# Reading the interface between a minibinder and an anti-sigma factor antagonist

The target is an anti-sigma factor antagonist from Thermomonosporaceae, or possibly one domain of it.

Target sequence: MHDNTTRASLFGRSIRGHTVLTISGELDMATTAVLRDRVAAALEDRAMPVIIDLSRVSFCDASGLRMLVAVRRRADAYGCTVALAAPRPNVRKLLRITGLDQVFPIYPTLAQAMPGRVDACGPAVA

Its site is largely helical, mixing nonpolar side chains with several basic ones, and faces a 93-residue minibinder.

Starting binder sequence: PKPGEKRYQLFLTIGGKTIEVVIGEEGAKLAEEIEKQFPEVTLTAEELEEPENYEDKQSDPEYKEVLESLSEDDVEKVLSLSIILYEADEKNN

Predicted starting complex, target first:
């Protein structure tokens, strides 16, 4: 009720066995402190793959990126993977600059981040 | 990534771990100044001989494991430094 982080918000839902966390607004030092606690709480009761939907993130800096790393560390503690979906061009550039595109699977859309047809994940066992 | 632009392999060492990032000339100059201000960080830049071959090579095969081994404060320093150094290069291009 008293979340006064007006420049950023978090909305969580479950879709097809994935925890989807949609973040909106600006990710900086002022907003990430509160969002990190809310994300951590959203992960505690779930053993499902996590997708962070970045489609509504308009600004992100190093504090925002650090929060993404912290979320990944938390999810690893529960045995869950984390993927990023739909980063806007400015955020996608930061992920490339910092090398976090080697840490997270990144998909252009939320739909692509979820399991669909699986035909190239690995070779068929002879 | 234009022919003739110098590129440098930056070796960023913090917390006993080393991360590799490709940066430009202005980033390399700034890295030397940053290192003087932060004794816990070592930044070494080596000029790349074929810079045009590195426009998409920001990979360090151990980057993920290194990043996960760092303290949260050190992670933020790595991410902050990477952004600052890259933006220095972009502002002068």
């Amino acid at each position: 009720m008293h979340d006064n982080t007006t420049r950023a918000s978090l909305f969580g839902r479950s879709i097809r066995g994935h925890t989807v966390l949609t973040i909106s607004g600006e990710l900086d030092m002022a907003t990430t402190a509160v969002l990190r606690d809310r994300v951590a709480a959203a992960l505690e009761d779930r053993a499902m793959p996590v997708i962070i939907d970045l489609s509504r993130v308009s600004f992100c800096d190093a504090s925002g990126l650090r929060m993404l790393v912290a979320v990944r560390r938390r999810a690893d503690a529960y045995g869950c993977t984390v993927a990023l979906a739909a980063p806007r061009p400015n955020v996608r550039k930061l992920l490339r600059i910092t090398g976090l595109d080697q840490v997270f699977p990144i998909y252009p859309t939320l739909a692509q981040a979820m399991p669909g047809r699986v035909d190239a994940c690995g070779p068929a066992v002879a | 990534p234009k022919p003739g632009e110098k590129r440098y392999q930056l070796f960023l060492t913090i917390g006993g771990k080393t991360i590799e990032v490709v940066i430009g000339e202005e980033g390399a100059k700034l890295a030397e100044e940053i290192e003087k201000q932060f004794p816990e960080v070592t930044l070494t830049a080596e000029e790349l001989e074929e810079p045009e071959n590195y426009e998409d090579k920001q990979s360090d095969p151990e980057y993920k494991e290194v990043l996960e081994s760092l303290s949260e404060d050190d992670v933020e320093k790595v991410l902050s430094l990477s952004i600052i150094l890259y933006e220095a290069d972009e502002k002068n291009n």

Every structure here is computed, and every verdict on binding comes from a prediction rather than a measurement. Each step mutates the binder and is compared with the incumbent, the best design so far.

## Ser59→Phe

What happens when the binder's loop residue Ser59 becomes phenylalanine?

Prediction: Computed binding goes up sharply, and this variant becomes the incumbent. Serine only grazes target Gln102, whereas the ring lies against target Thr98 and Gly99. Glycine has no side chain, so it probably leaves a surface that a flat ring covers well.

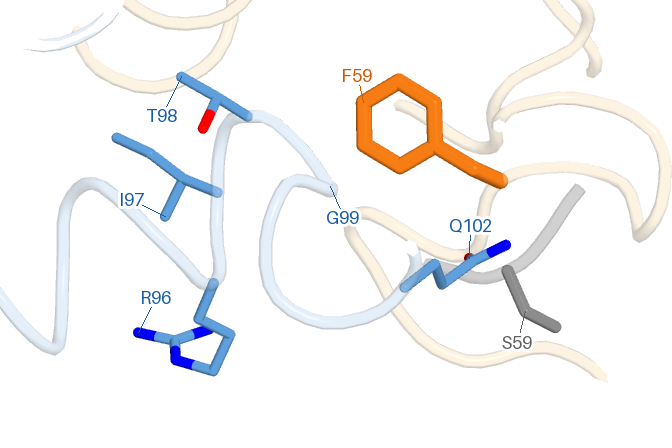
Ser59→Phe is shown with the old side chain gray, the new one orange, and target residues, including Thr98 and Gly99, blue. Each close-up shows one of several predicted models, with close polar atoms joined by dashes; some don't hold up in repeat predictions, and the text doesn't count them.

## Asp56→Leu + Tyr63→Phe

Now suppose loop residue 56 becomes leucine and position 63, in helix 2, phenylalanine. What follows?

Prediction: Predicted affinity increases, and both mutations are kept. Phe63 gives up tyrosine's hydrogen bond to the target's Thr98 backbone but still meets Thr98, Gly99 and Val103. Leu56 brushes target Arg96, where aspartate had no lasting contact. This step alone cannot divide the credit.

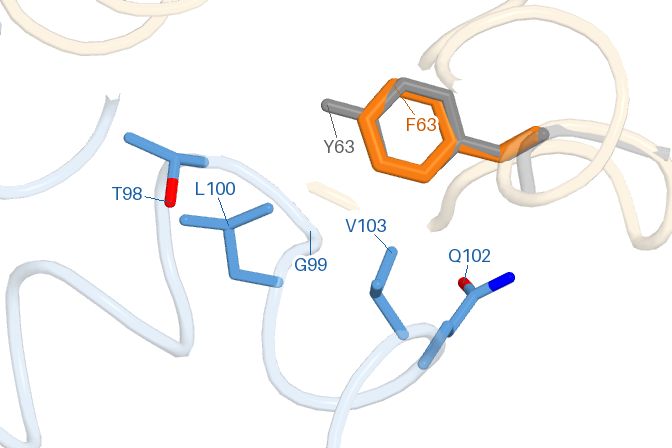
Tyr63→Phe appears beside target Thr98, Gly99 and Val103.

## Lys64→Ile

How does isoleucine fare in place of Lys64 in helix 2?

Prediction: The mutation is predicted to be deleterious and is dropped. Isoleucine removes a positive charge near target Arg72 and touches target Gln102 and Val103, which sounds attractive. However, binder Phe59 loses target Ile97, and binder Asp60 loses its backbone hydrogen bond with target Gln102. Disturbing that loop may outweigh any relief.

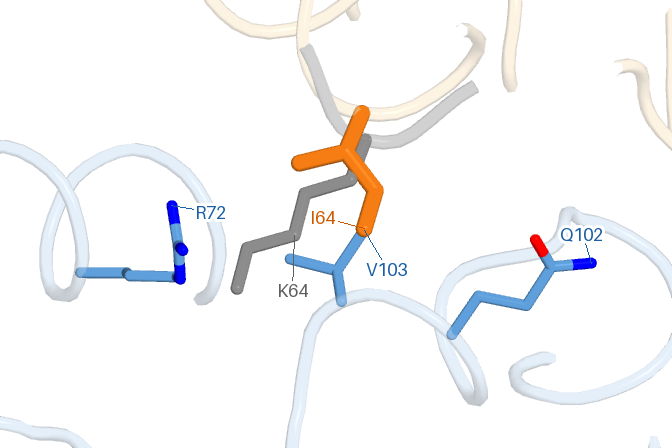
Lys64→Ile is drawn with target Arg72, Gln102 and Val103.

## Phe63→Tyr

What if position 63 gets its hydroxyl back?

Prediction: Computed binding holds level, so Phe63 stays. The hydrogen bond to the target's Thr98 backbone returns, while contact with target Val103 goes. Since the two rings perform alike, the earlier paired gain probably owes more to Asp56→Leu, though its faint contact hardly explains why.

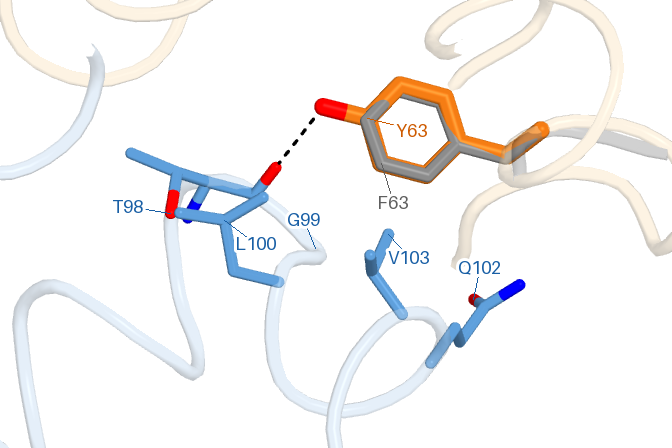
Phe63→Tyr is seen against target Thr98, Gly99 and Val103.

## Phe63→Tyr + Leu79→Thr

And if that tyrosine comes with threonine at position 79, in helix 3?

Prediction: Predicted affinity decreases steeply, and the incumbent stands. No reliable bound arrangement emerges. Tyrosine alone is neutral, which points to position 79: leucine nestles among target Leu65, Arg66, Thr98 and Leu100, and threonine is probably too short and polar to replace it.

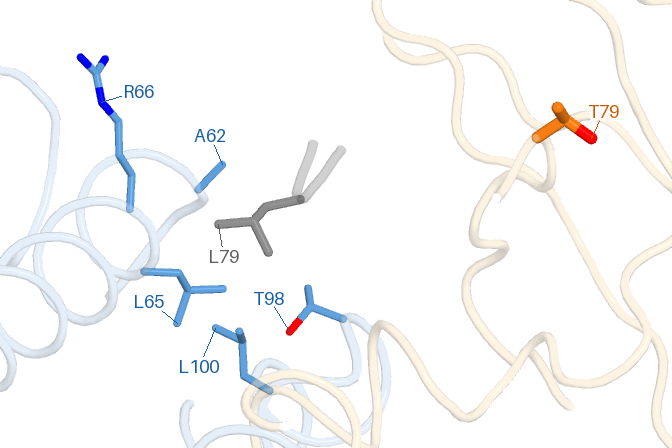
Leu79→Thr is overlaid on the incumbent's pose, near target Leu65, Thr98 and Leu100.

## Phe59→Gln + Ser82→Met

What do glutamine at loop position 59 and methionine at 82, in helix 3, do together?

Prediction: Computed binding goes down, and neither is kept. Gln59 merely skims target Gln102, abandoning the ring's contacts with target Ile97, Thr98 and Gly99. Met82 touches target Thr98 just as serine does. The missing ring is the likelier cause, though it is not isolated here.

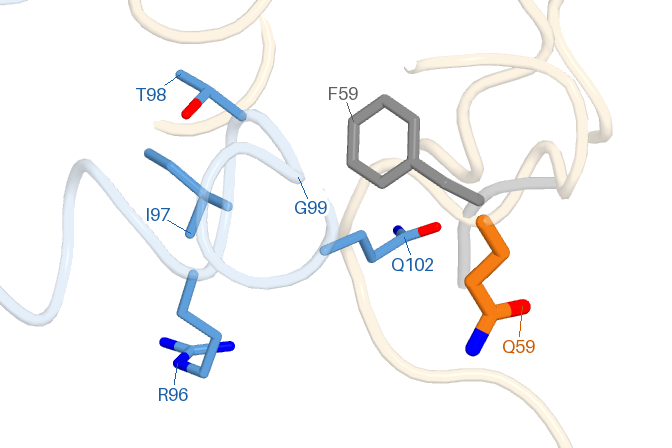
Phe59→Gln is shown near target Ile97, Thr98, Gly99 and Gln102.

## Glu76→Asp + Ile83→Trp

How does helix 3 respond to a shorter acid at 76 and tryptophan at 83?

Prediction: The pair is predicted to be strongly deleterious and is discarded. Asp76 still touches target Arg66 but loses the salt bridge, along with a hydrogen bond to target Ser63. Trp83 retains target Leu94 but loses Ile97 and Thr98. Too little reach, too much bulk, or both could be responsible.

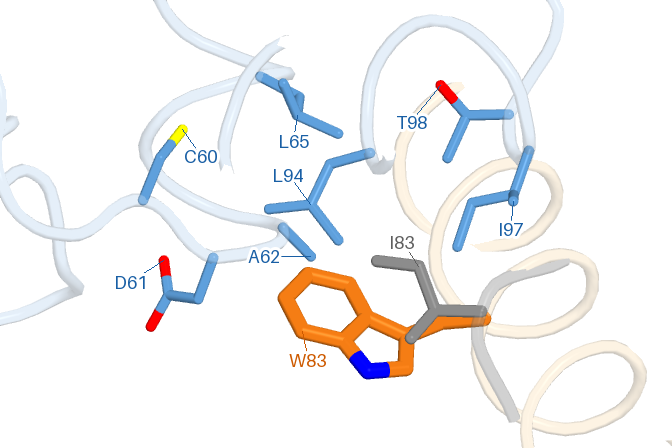
Ile83→Trp appears with target Ala62, Leu94, Ile97 and Thr98.

## Phe63→Ser + Glu72→Trp

What about serine at 63, with tryptophan at 72 in helix 3?

Prediction: Predicted affinity decreases greatly, leaving the incumbent in place. Ser63 makes no consistent contact where the ring met target Thr98, Gly99 and Val103. Trp72 leans on target Arg66 and Ala70 but forfeits salt bridges to target Arg36 and Arg66. Either loss could matter.

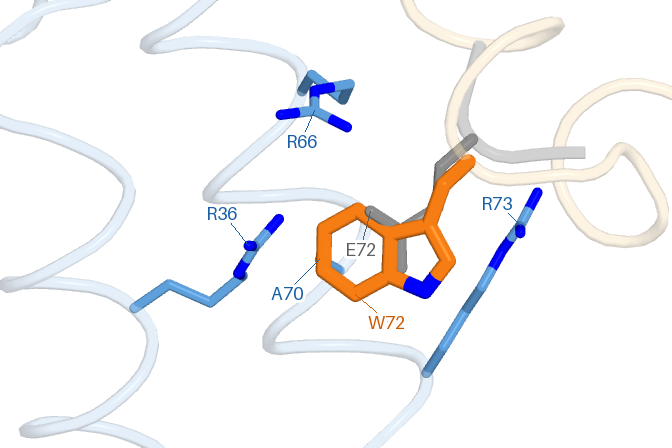
Glu72→Trp is drawn among target Arg36, Arg66 and Ala70.

## Lys57→Ser

Does it matter if loop residue Lys57 becomes serine?

Prediction: The mutation is predicted to be beneficial and joins the incumbent. Both side chains rest on target Ile97, so the contacts offer no explanation. One possibility is that shedding a positive charge helps near target Arg96.

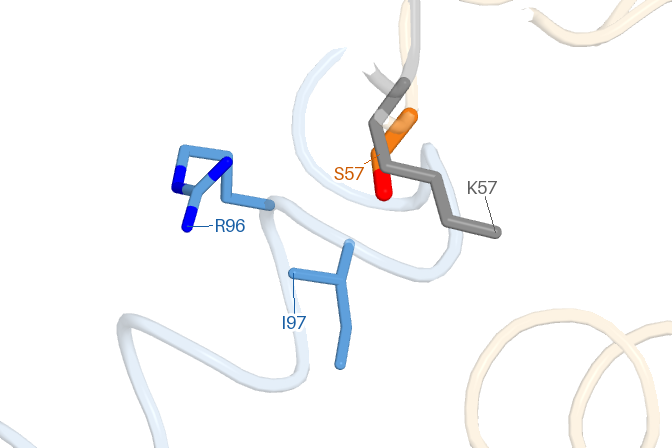
Lys57→Ser is shown beside target Arg96 and Ile97.

## Ser57→Asn

Where does asparagine at the same position leave us?

Prediction: Predicted affinity is essentially unchanged, and Ser57 remains. Asparagine still touches target Ile97 and adds a hydrogen bond to its backbone, but binder Phe59 loses contact with that residue. The effects may cancel.

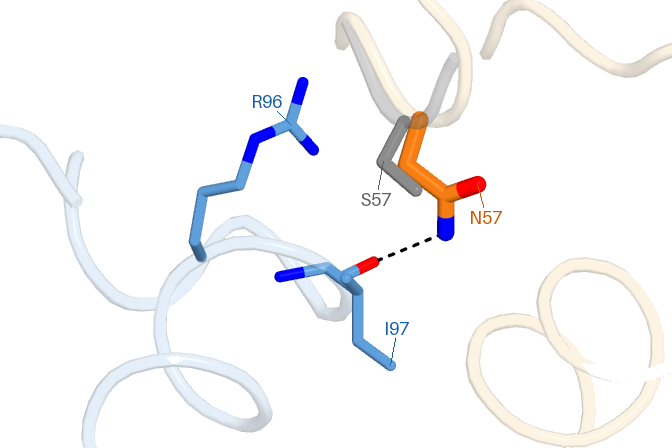
Ser57→Asn appears next to target Arg96 and Ile97.

## Glu90→Gln

What comes of turning Glu90, in helix 3, into its uncharged amide?

Prediction: The change is predicted to be neutral and is not adopted. The salt bridge to target Lys93 disappears, with no stable contact replacing it. Such a pair may earn little when water can solvate both partners.

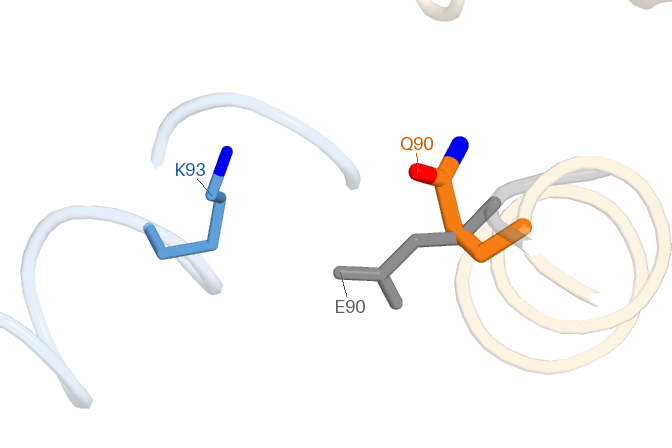
Glu90→Gln is drawn with target Lys93.

## Leu67→Ala + Leu79→Phe

Shrink Leu67 in helix 2 to alanine and enlarge Leu79 to phenylalanine. What is the balance?

Prediction: Computed binding stays about the same, and both leucines are retained. Position 67 hydrogen-bonds to target Arg73 through its backbone, which alanine preserves. Phe79 keeps leucine's partners and adds target Ala62 and Val69, while binder Ile83 and Val75 respectively lose them. The ring seems mainly to take over its neighbours' work.

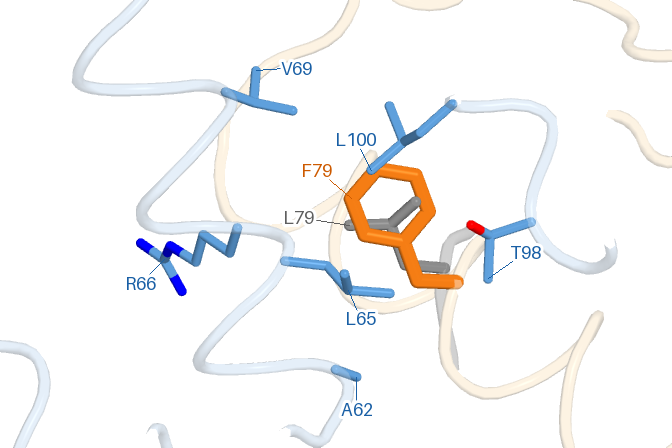
Leu79→Phe is seen among target Ala62, Leu65, Val69 and Leu100.

## Asp73→Asn + Leu79→Glu

What if helix 3 trades an acid at 73 for one at 79?

Prediction: Computed binding goes far down, and the pair is rejected. The complex cannot be modelled with confidence. Asn73 cannot keep aspartate's salt bridge to target Arg66, but burying a charge beside target Leu65 and Leu100 is plausibly the greater cost. That reading fits the threonine and phenylalanine variants too.

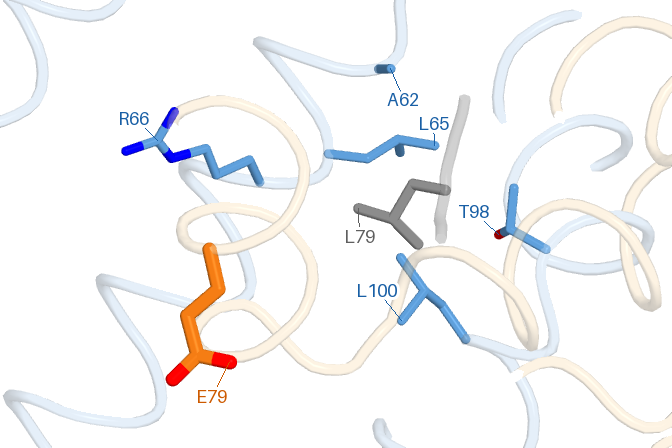
Leu79→Glu is superimposed on the incumbent's pose, beside target Leu65, Arg66 and Leu100.

## Ser82→Ile

How does isoleucine compare with serine at position 82?

Prediction: Predicted affinity holds steady, so serine stays. Either residue contacts target Thr98, and the larger one finds no new partner. Elsewhere, binder Ser57 gains a hydrogen bond to target Ile97 while binder Ile83 loses touch with it, among other shifts.

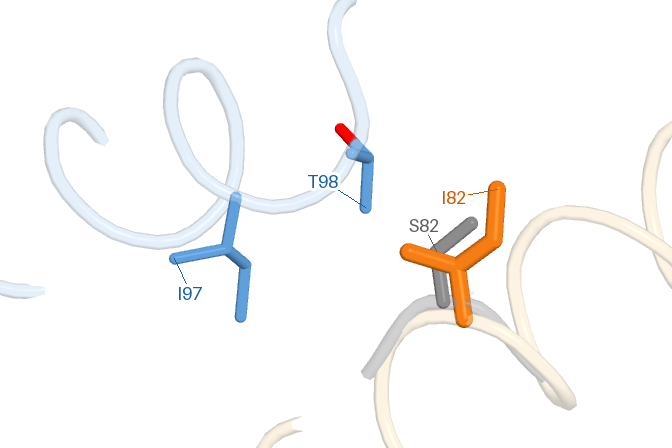
Ser82→Ile is shown against target Ile97 and Thr98.

## Phe63→Ala

What would you expect from cutting Phe63 back to alanine?

Prediction: It is predicted to be neutral, and the incumbent keeps Phe63. The ring's contacts vanish, but binder Leu67 now reaches target Val103 and binder Lys64 meets target Gln102, perhaps compensating. This casts suspicion on Glu72→Trp in the earlier pair, although serine at 63 need not behave like alanine.

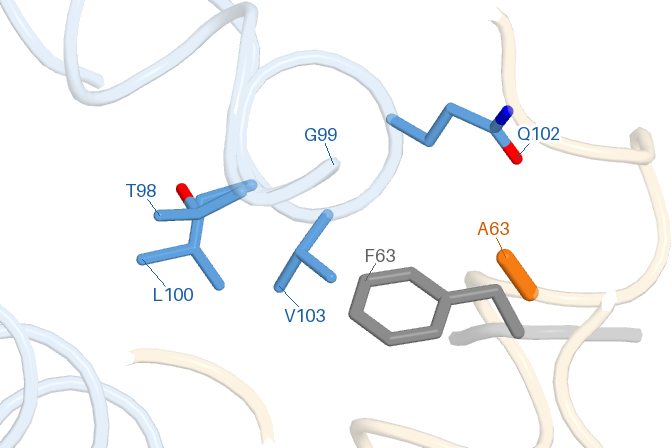
Phe63→Ala appears near target Thr98, Gln102 and Val103.

## Glu68→Arg

What does reversing the charge at 68, in helix 2, do?

Prediction: Computed binding barely moves, and Glu68 is retained. Its salt bridge with target Arg72 gives way to a glancing contact with target Arg73. The bridge apparently contributes little, and a flexible arginine may avoid repulsion.

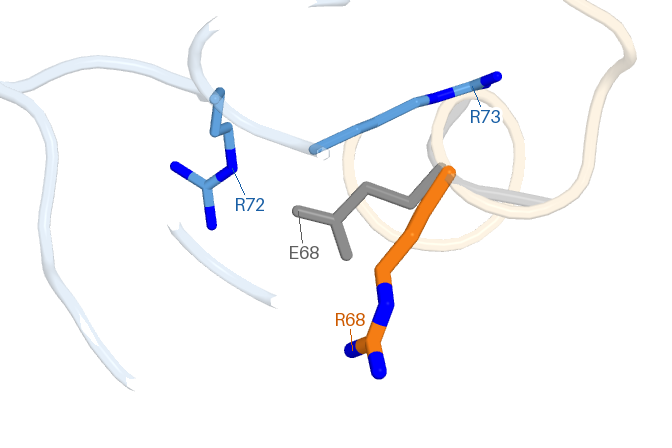
Glu68→Arg is drawn beside target Arg72 and Arg73.

## Glu76→Gln

And what if position 76 keeps its length but loses its charge?

Prediction: Predicted affinity is about the same, so Glu76 stays. Glutamine loses target Ser63 but still lies against target Ala62 and Arg66, replacing the salt bridge with a hydrogen bond. Reach may matter more than charge, although aspartate appears only alongside Trp83.

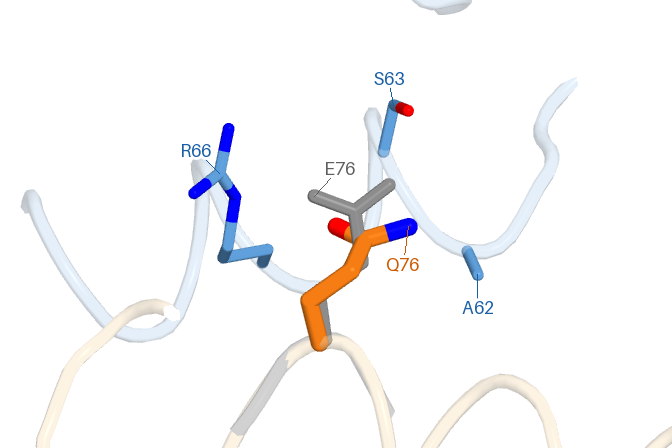
Glu76→Gln is shown with target Ala62, Ser63 and Arg66.

## What this target wants from a binder

The best design overall carries Asp56→Leu + Lys57→Ser + Ser59→Phe + Tyr63→Phe. Its interface is confidently modelled, and its predicted binding is far better than the start's.

Final binder sequence: PKPGEKRYQLFLTIGGKTIEVVIGEEGAKLAEEIEKQFPEVTLTAEELEEPENYELSQFDPEFKEVLESLSEDDVEKVLSLSIILYEADEKNN

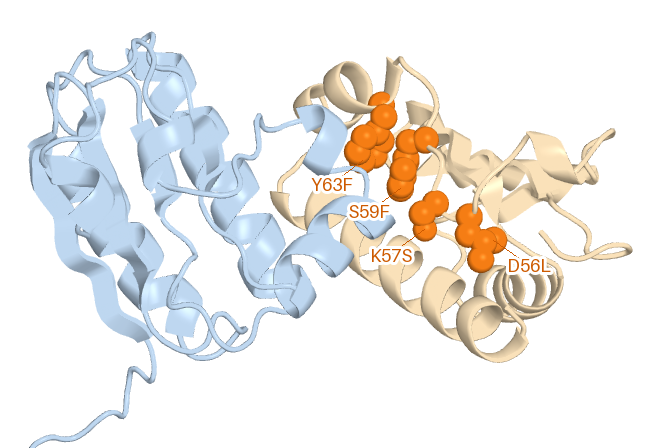
The final complex shows the target in pale blue, the binder in pale orange, and side chains that differ from the start as orange spheres.

The predictions favor two nonpolar anchors on the binder: an aromatic ring at 59, over target Ile97, Thr98 and Gly99, and leucine or phenylalanine at 79, against target Leu65 and Leu100. In the binder's loop they also prefer serine or asparagine to lysine at 57, and probably leucine to aspartate at 56.

They support keeping binder Lys64 and, more tentatively because the evidence rests on paired mutations, Glu72, Ile83 and a long polar side chain at 76. Binder positions 63, 68, 82 and 90 tolerate the single substitutions tried. Above all, the predictions argue against polar or charged residues at the anchors, and against assuming that every salt bridge is essential.